Target, the bacterial transcriptional regulator MraZ: MLIGEFRHNLDPKGRITIPSKFRDDLSVFVMTKGLDNCLFLYPKDQWEKIEDKLKELPMTNKAVRSFVRTFFSGAVDCVLDKQGRVLIAENLRDYASLEDKCVIIGLSNRAEVWSEDNWNKYNEEEALSYEELAEKMSELGI

Starting design, a 91-residue minibinder: GDEEKIEKLEELMKERIDEMLKALDKEQEEIEKRGGSGMSRRERKEEKKALAWKYVLEMLDEMEEFEEEMEAIRRRMRRRRRRRRRRRRRR

Predicted structure:
Amino acid sequence: MLIGEFRHNLDPKGRITIPSKFRDDLSVFVMTKGLDNCLFLYPKDQWEKIEDKLKELPMTNKAVRSFVRTFFSGAVDCVLDKQGRVLIAENLRDYASLEDKCVIIGLSNRAEVWSEDNWNKYNEEEALSYEELAEKMSELGI
Amino acid sequence: GDEEKIEKLEELMKERIDEMLKALDKEQEEIEKRGGSGMSRRERKEEKKALAWKYVLEMLDEMEEFEEEMEAIRRRMRRRRRRRRRRRRRR
């Protein structure tokens, strides 16, 4: 099951170790560009479900077409090596700003790979958002 | 019956997707209107892209929830058919 937060380094060849907890689910998977300049890692069976669902969305919608184009054109089939590592292509490393320290998180049906800097920035912004929301809800008597 | 429940869930799923697409379109129009408020064309484009991604990913999650509910009903229907066939064989 894809749950948890793990820290691993990108090696000089651009490979990253997948947490041992995730390896049964990510033995064969698809890596693609994600939201917020991270990478999405989908187990192959989950990817196939996503493909089927996307085909049901109306391609007459410009936003749907734009999403589908980016999501599929950046997708790469991946297989772990014997050491549980995967090579991340240079274009995907550039998109997610991956250079050294990475954070891998599990979200049940997918995993995500973030640069440590982007992950920390995201969490700092989200923490402030929660505090701001809670303050506003208190002001409204909620 | 169970077959009618599956059909209603499919209709509800389609309606929900249409609602989300309309909401997305409306929010993207609001972003375009804010161009006169000092937001650059590049910033508006990036915000619209992020919004579209958020909505599409959410639509995929909601579609999965509907599909799981429909499959649970289908499993119940299959169990009922098996029980009916066993009763007929015992005559």

The site on MraZ had a hydrophobic centre, where the helical residues I50, L54, F67 and F71 met the strand residues L35 and F40. Around it lay the target's charged K53, E56 and R110, and a stretch running from L57 and P58 through N61 to A63 and V64. The starting binder laid W53, V56, L57 and L60 of its second helix against this centre, while L21 and D25 of its first helix reached target P58 and N61. All structures and binding effects described here were computed, not measured. Each mutant was made from, and compared with, the best binder up to that point, called the working design.

M13K, in helix 1, was predicted to be helpful. The methionine had only grazed target E56, whereas the lysine formed a salt bridge with it. A long side chain ending in a positive charge suited this acidic edge of the site, and the new ion pair was the likely source of the gain. The mutant became the working design.

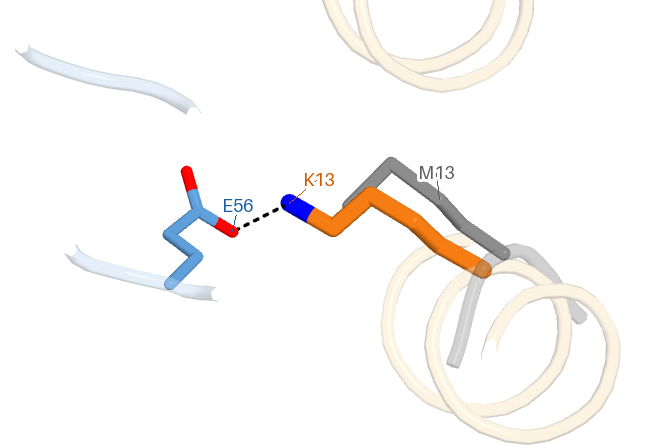
M13K beside target E56, with the old side chain in gray, the new one in orange and the target residue in blue. Throughout, dashed lines are the polar contacts of just the one model drawn; some don't hold up in repeat predictions, and the text doesn't count them.

Combining I17A, L21F and D61M produced a large predicted loss. In helix 1, I17 had rested on target L57 and L21 on target P58, while D61 in helix 2 had lightly touched target N109. The mutant could not be placed reliably on the target. Lost packing at position 17 or crowding at position 21 may have contributed, but the mutations were not separated.

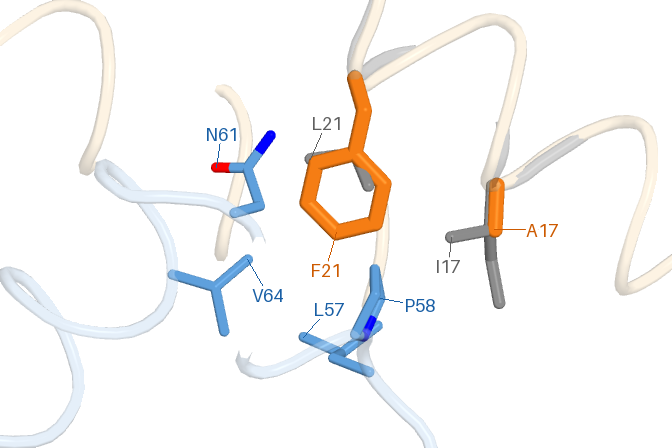
L21F and I17A laid onto the earlier design's pose, with target L57, P58, N61 and V64.

E69R left predicted binding about the same and was not kept. Neither glutamate nor arginine at this helix 2 position held a lasting contact with the target, which probably explained why even a charge reversal was tolerated.

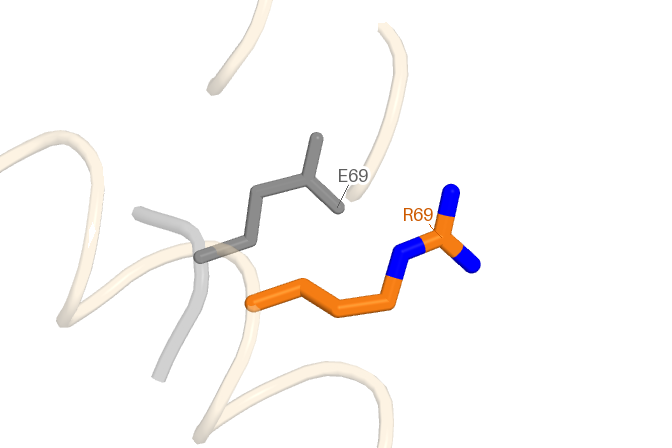
E69R, with no target residue close enough to be drawn.

L12F was predicted to be harmless. This helix 1 residue neighboured binder K13, but neither the leucine nor the larger ring engaged MraZ consistently, so the added hydrophobic surface had no partner there. The working design retained L12.

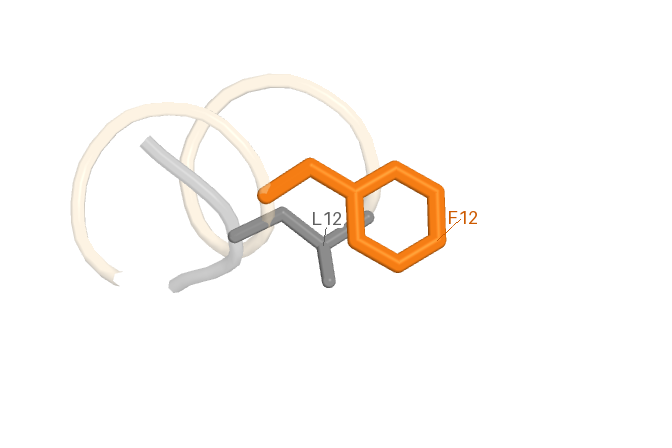
L12F, with no target residue within drawing range.

With A50E, A52I and V56G together in helix 2, predicted binding was stronger. A52 had made only marginal contact with target A63, whereas I52 packed against target A63, S66 and F67. Removing the valine side chain at position 56 gave up most of its contact with target F67, and position 50 lost its slight contact with target L35. Elsewhere, binder L21 gained target V64 and binder L57 gained target G34 and F71, while binder I17 and W53 lost their packing on target L57 and G34, respectively. More bulk at 52 and less at 56 may have let the helix settle differently around target F67, although no single mutation could be credited. All three were carried forward.

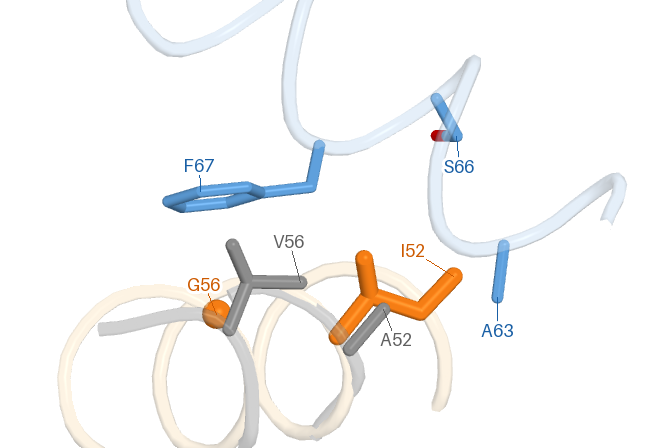
A52I and V56G with target A63, S66 and F67, the old binder laid onto the new pose.

The mutant carrying L24V, W53S and L60D had far weaker predicted binding. Binder W53 had covered target K33, F67, T70 and F71, and binder L60 had lain against target K53, L54, F67 and F71; binder L24 had only brushed target A63. No dependable model of the new complex emerged. Removing a large ring and placing a carboxylate among nonpolar residues, where it would have to shed its water, were both plausible causes.

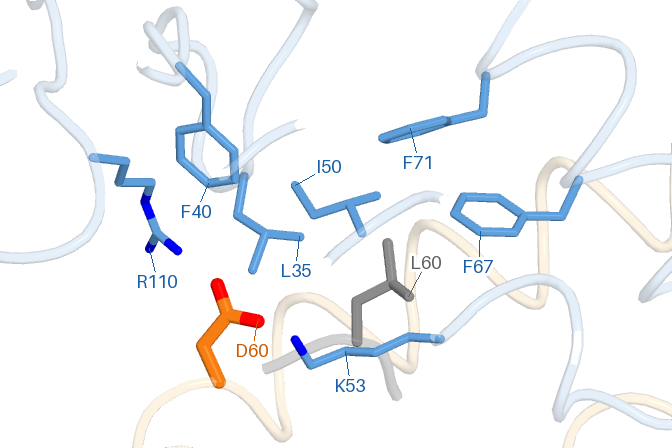
L60D laid onto the earlier design's pose, among target L35, F40, I50, K53, F67, F71 and R110.

L21S, I52N and L60R were jointly predicted to be very harmful. Each replaced a nonpolar contact with a polar or charged group: binder L21 had met target P58, N61 and V64, binder I52 the patch around target A63, and binder L60 the target's central phenylalanines. The mutant's binding position was uncertain, so its contacts could not be read, but the result was consistent with a need for hydrophobic packing at one or more of these positions.

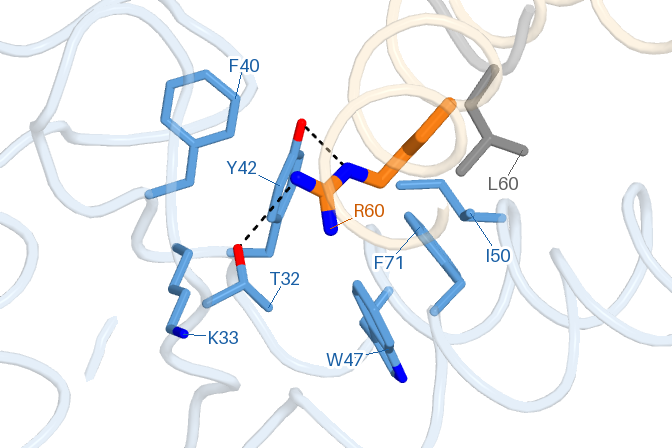
L60R with target T32, K33, F40, Y42, W47, I50 and F71.

A predicted loss followed from I52F, W53D and K54I. Binder F52 kept target A63 and S66 but not F67. Binder D53 retained only target T70 of the tryptophan's partners, and binder I54 lacked the lysine's contact with target L35. Other contacts shifted as well: the salt bridge to target R110 passed from binder D61 to E64, and binder L57 lost target F40. Reduced coverage of the target's aromatic residues was a likely explanation, though it could not be assigned to one mutation.

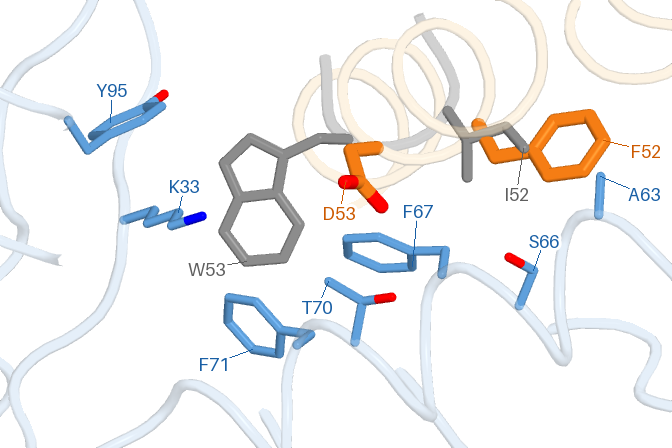
W53D and I52F with target K33, A63, S66, F67, T70, F71 and Y95.

Predicted binding was much weaker with I17F, W53N and G56Y. Binder I17 and G56 had been in only slight contact with target L57 and F67, respectively, whereas binder W53 had packed broadly on the hydrophobic centre. The mutant had no well-defined bound arrangement. Asparagine could not supply the surface of a tryptophan, and tyrosine may have been too large for the space beside target F67.

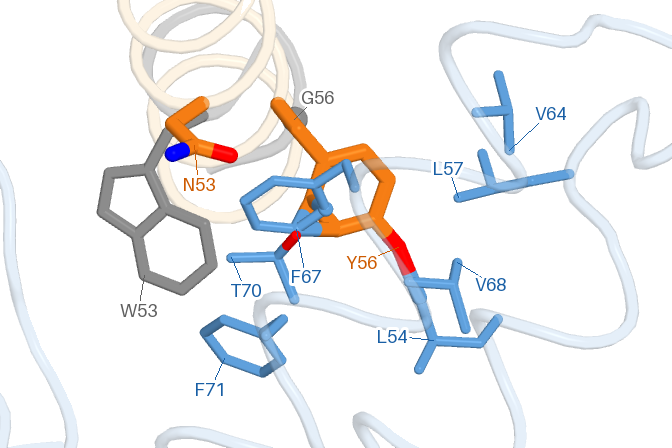
W53N and G56Y with target L54, L57, V64, F67, V68, T70 and F71.

L21K alone caused a large predicted loss. The lysine still lay against target P58 and N61 but no longer packed on V64. New contacts from binder I17 to target P58 and binder L24 to target A63, and a hydrogen bond from binder D25 to target N61, did not compensate. This single mutation suggested that position 21 needed a nonpolar side chain, probably because a charged, unbranched one fitted poorly against proline and valine.

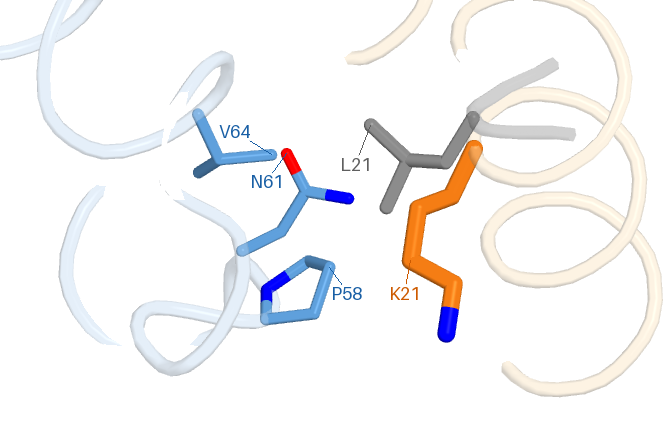
L21K beside target P58, N61 and V64.

E7A, Q28L and E64D together were predicted to be neutral. In helix 1, position 7 stayed clear of the target and position 28 continued to skim target A63. In helix 2, D64 preserved the glutamate's packing and salt bridge with target K53 and added a hydrogen bond to target N109. Binder L24 and D25 also gained contacts with target A63 and N61. The extra contacts brought no overall advantage, and the working design was unchanged.

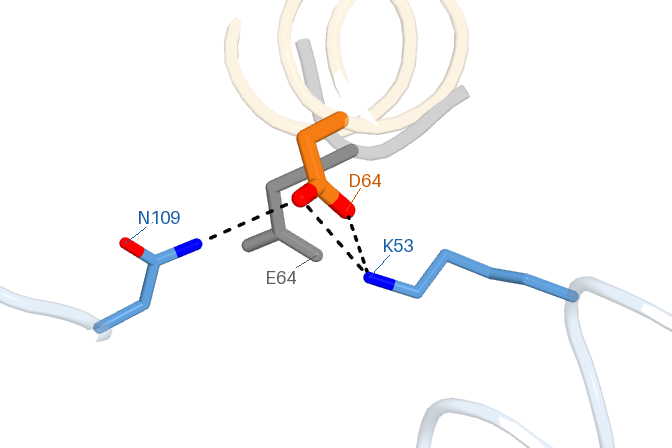
E64D with target K53 and N109.

The combination of I52R, K54E and M63L was predicted to be harmful. Binder R52 kept target A63 and S66 and hydrogen-bonded to the serine, but lost target F67. Binder E54 scarcely reached target L35, and binder L63 kept target K53 and L57 while losing E56. Although binder I17 and M59 gained packing on target L57, the thinner contact with target F67 and L35 may have mattered more.

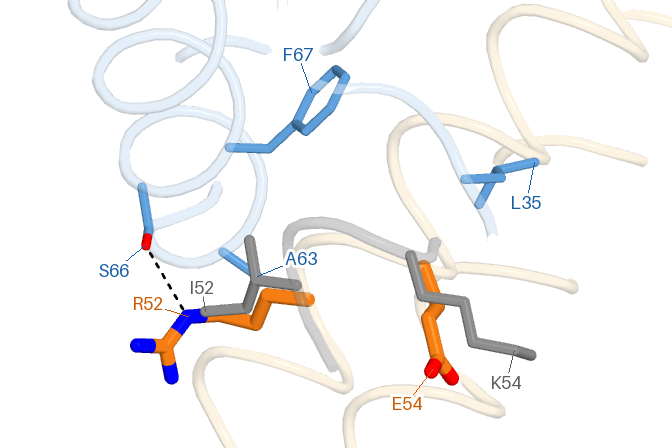
I52R and K54E with target L35, A63, S66 and F67.

L24F, I52F and L57T made predicted binding far weaker. Binder L57 had been central, touching target G34, L35, F40, F67 and F71, while binder L24 and I52 had both faced target A63. The modelling gave no trustworthy placement for this mutant. The smaller, more polar threonine may have underfilled the centre, and the two new rings may have competed for room.

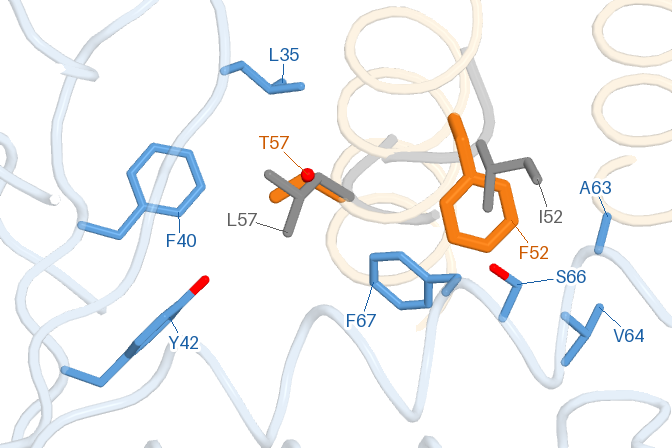
L57T and I52F with target L35, F40, Y42, A63, V64, S66 and F67.

L21I, E67D and E68K gave a predicted gain. Binder I21 kept target P58 and V64 and no longer packed on N61, which formed a hydrogen bond with binder D25. In helix 2, D67 made a salt bridge with target K53 that E67 had lacked in the working design, though it stayed near the like charge of target E56. Position 68 had no stable target contact before or after. Binder L24 also gained target A63, and binder L60 gained target I50. The ion pair and the adjusted packing could each have contributed, and all three mutations entered the working design.

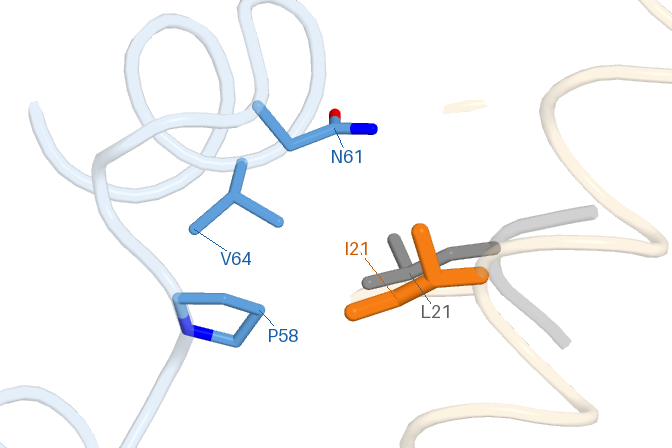
L21I beside target P58, N61 and V64.

Predicted binding was weaker after R16E, E69R and I73Y. None of these positions, the first in helix 1 and the others in helix 2, held a persistent target contact in either form, so the contacts did not explain the loss. E69R alone had been harmless in an earlier working design, which pointed tentatively to the other mutations or to the combination.

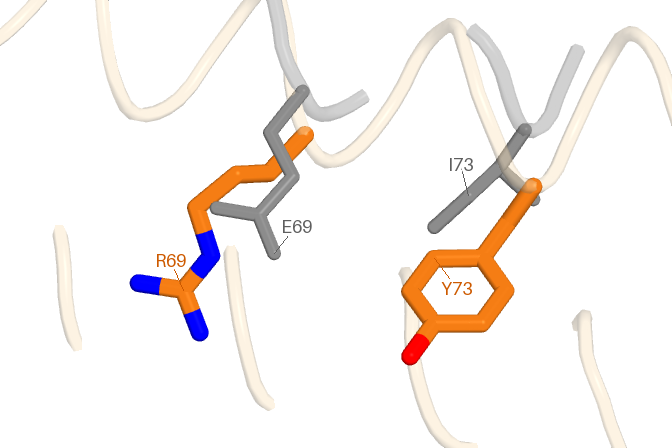
E69R and I73Y, with no target residue near enough to be shown.

K49R made no appreciable difference to predicted binding. The exchange conserved a positive charge at a helix 2 position where neither side chain engaged the target steadily, and it was not adopted.

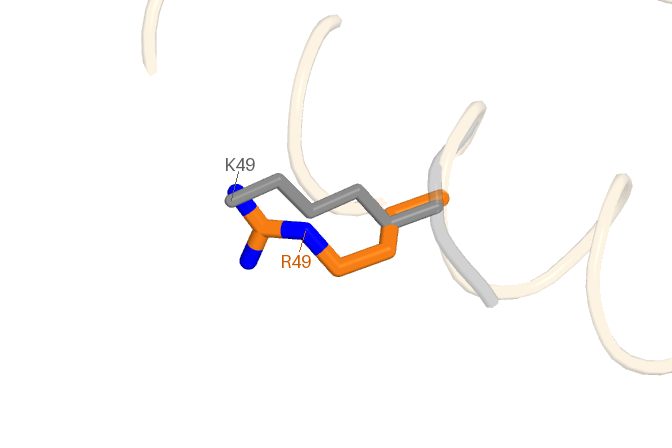
K49R, with no target residue close enough to be drawn.

K54R was predicted to be harmless. Arginine packed on target L35 as lysine had, presumably through the long aliphatic stem that the two share. The shorter isoleucine and glutamate tried earlier had not maintained this contact. The working design kept K54.

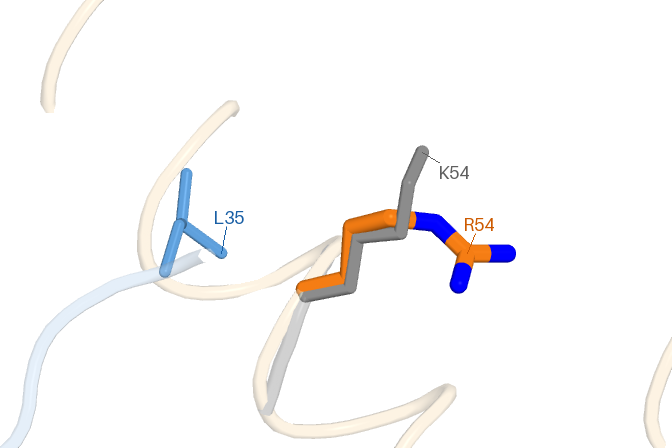
K54R beside target L35.

Together, L24A, Q28R and E64D led to a predicted loss. Binder A24 no longer reached target A63, and binder R28, like the glutamine, only grazed it. Binder D64 kept its packing and salt bridge with target K53, and binder M59 gained target L57. Because E64D had been tolerated in another combination, the lost packing at position 24 or the new charge at position 28 seemed the likelier cause.

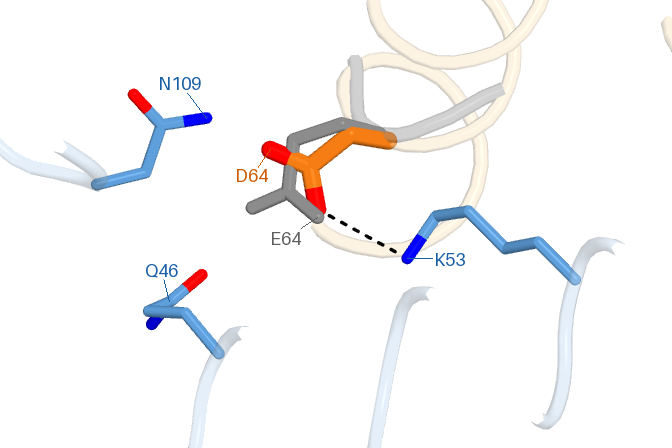
E64D with target Q46, K53 and N109.

The best design overall carried M13K, L21I, A50E, A52I, V56G, E67D and E68K. Its predicted binding was far stronger than that of the starting design, and its interface was modelled with confidence.

Final design: GDEEKIEKLEELKKERIDEMIKALDKEQEEIEKRGGSGMSRRERKEEKKELIWKYGLEMLDEMEEFDKEMEAIRRRMRRRRRRRRRRRRRR

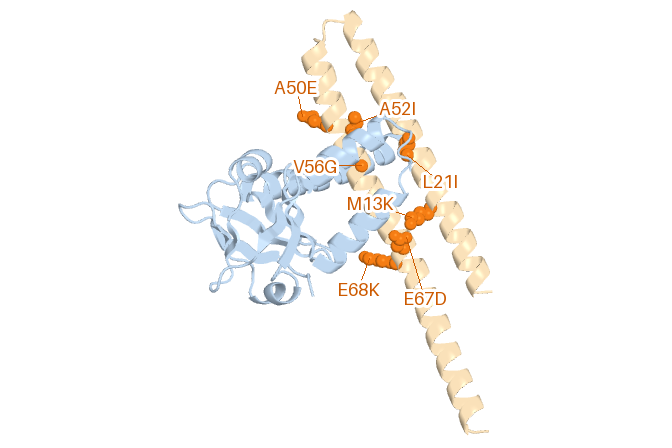
The final complex, with the target in pale blue, the binder in pale orange and the side chains that differ from the start as orange spheres.

Taken together, the predictions favoured a hydrophobic face on helix 2, with a large aromatic residue at binder position 53 and leucines at 57 and 60, all converging on target F67 and F71. Isoleucine at binder position 52, accompanied by glycine at 56, extended this face toward target A63, and a long lysine or arginine at binder position 54 reached target L35. On helix 1, they favoured a branched aliphatic residue at 21 against target P58 and V64, leucine at 24 against target A63, and aspartate at 25 to hydrogen-bond with target N61. Complementary charges lined the rim: binder K13 paired with target E56, acidic residues at binder positions 64 and 67 with target K53, and binder D61 with target R110.

The clearest thing to avoid was lysine at binder position 21. The predictions also disfavoured mutants with polar or charged residues at binder positions 52, 53, 57 or 60, or with new aromatic rings at 17, 21, 24, 52 or 56, although that evidence came only from combined mutations. Single mutations away from the interface offered no predicted gain, and one combination of such mutations was predicted to be harmful.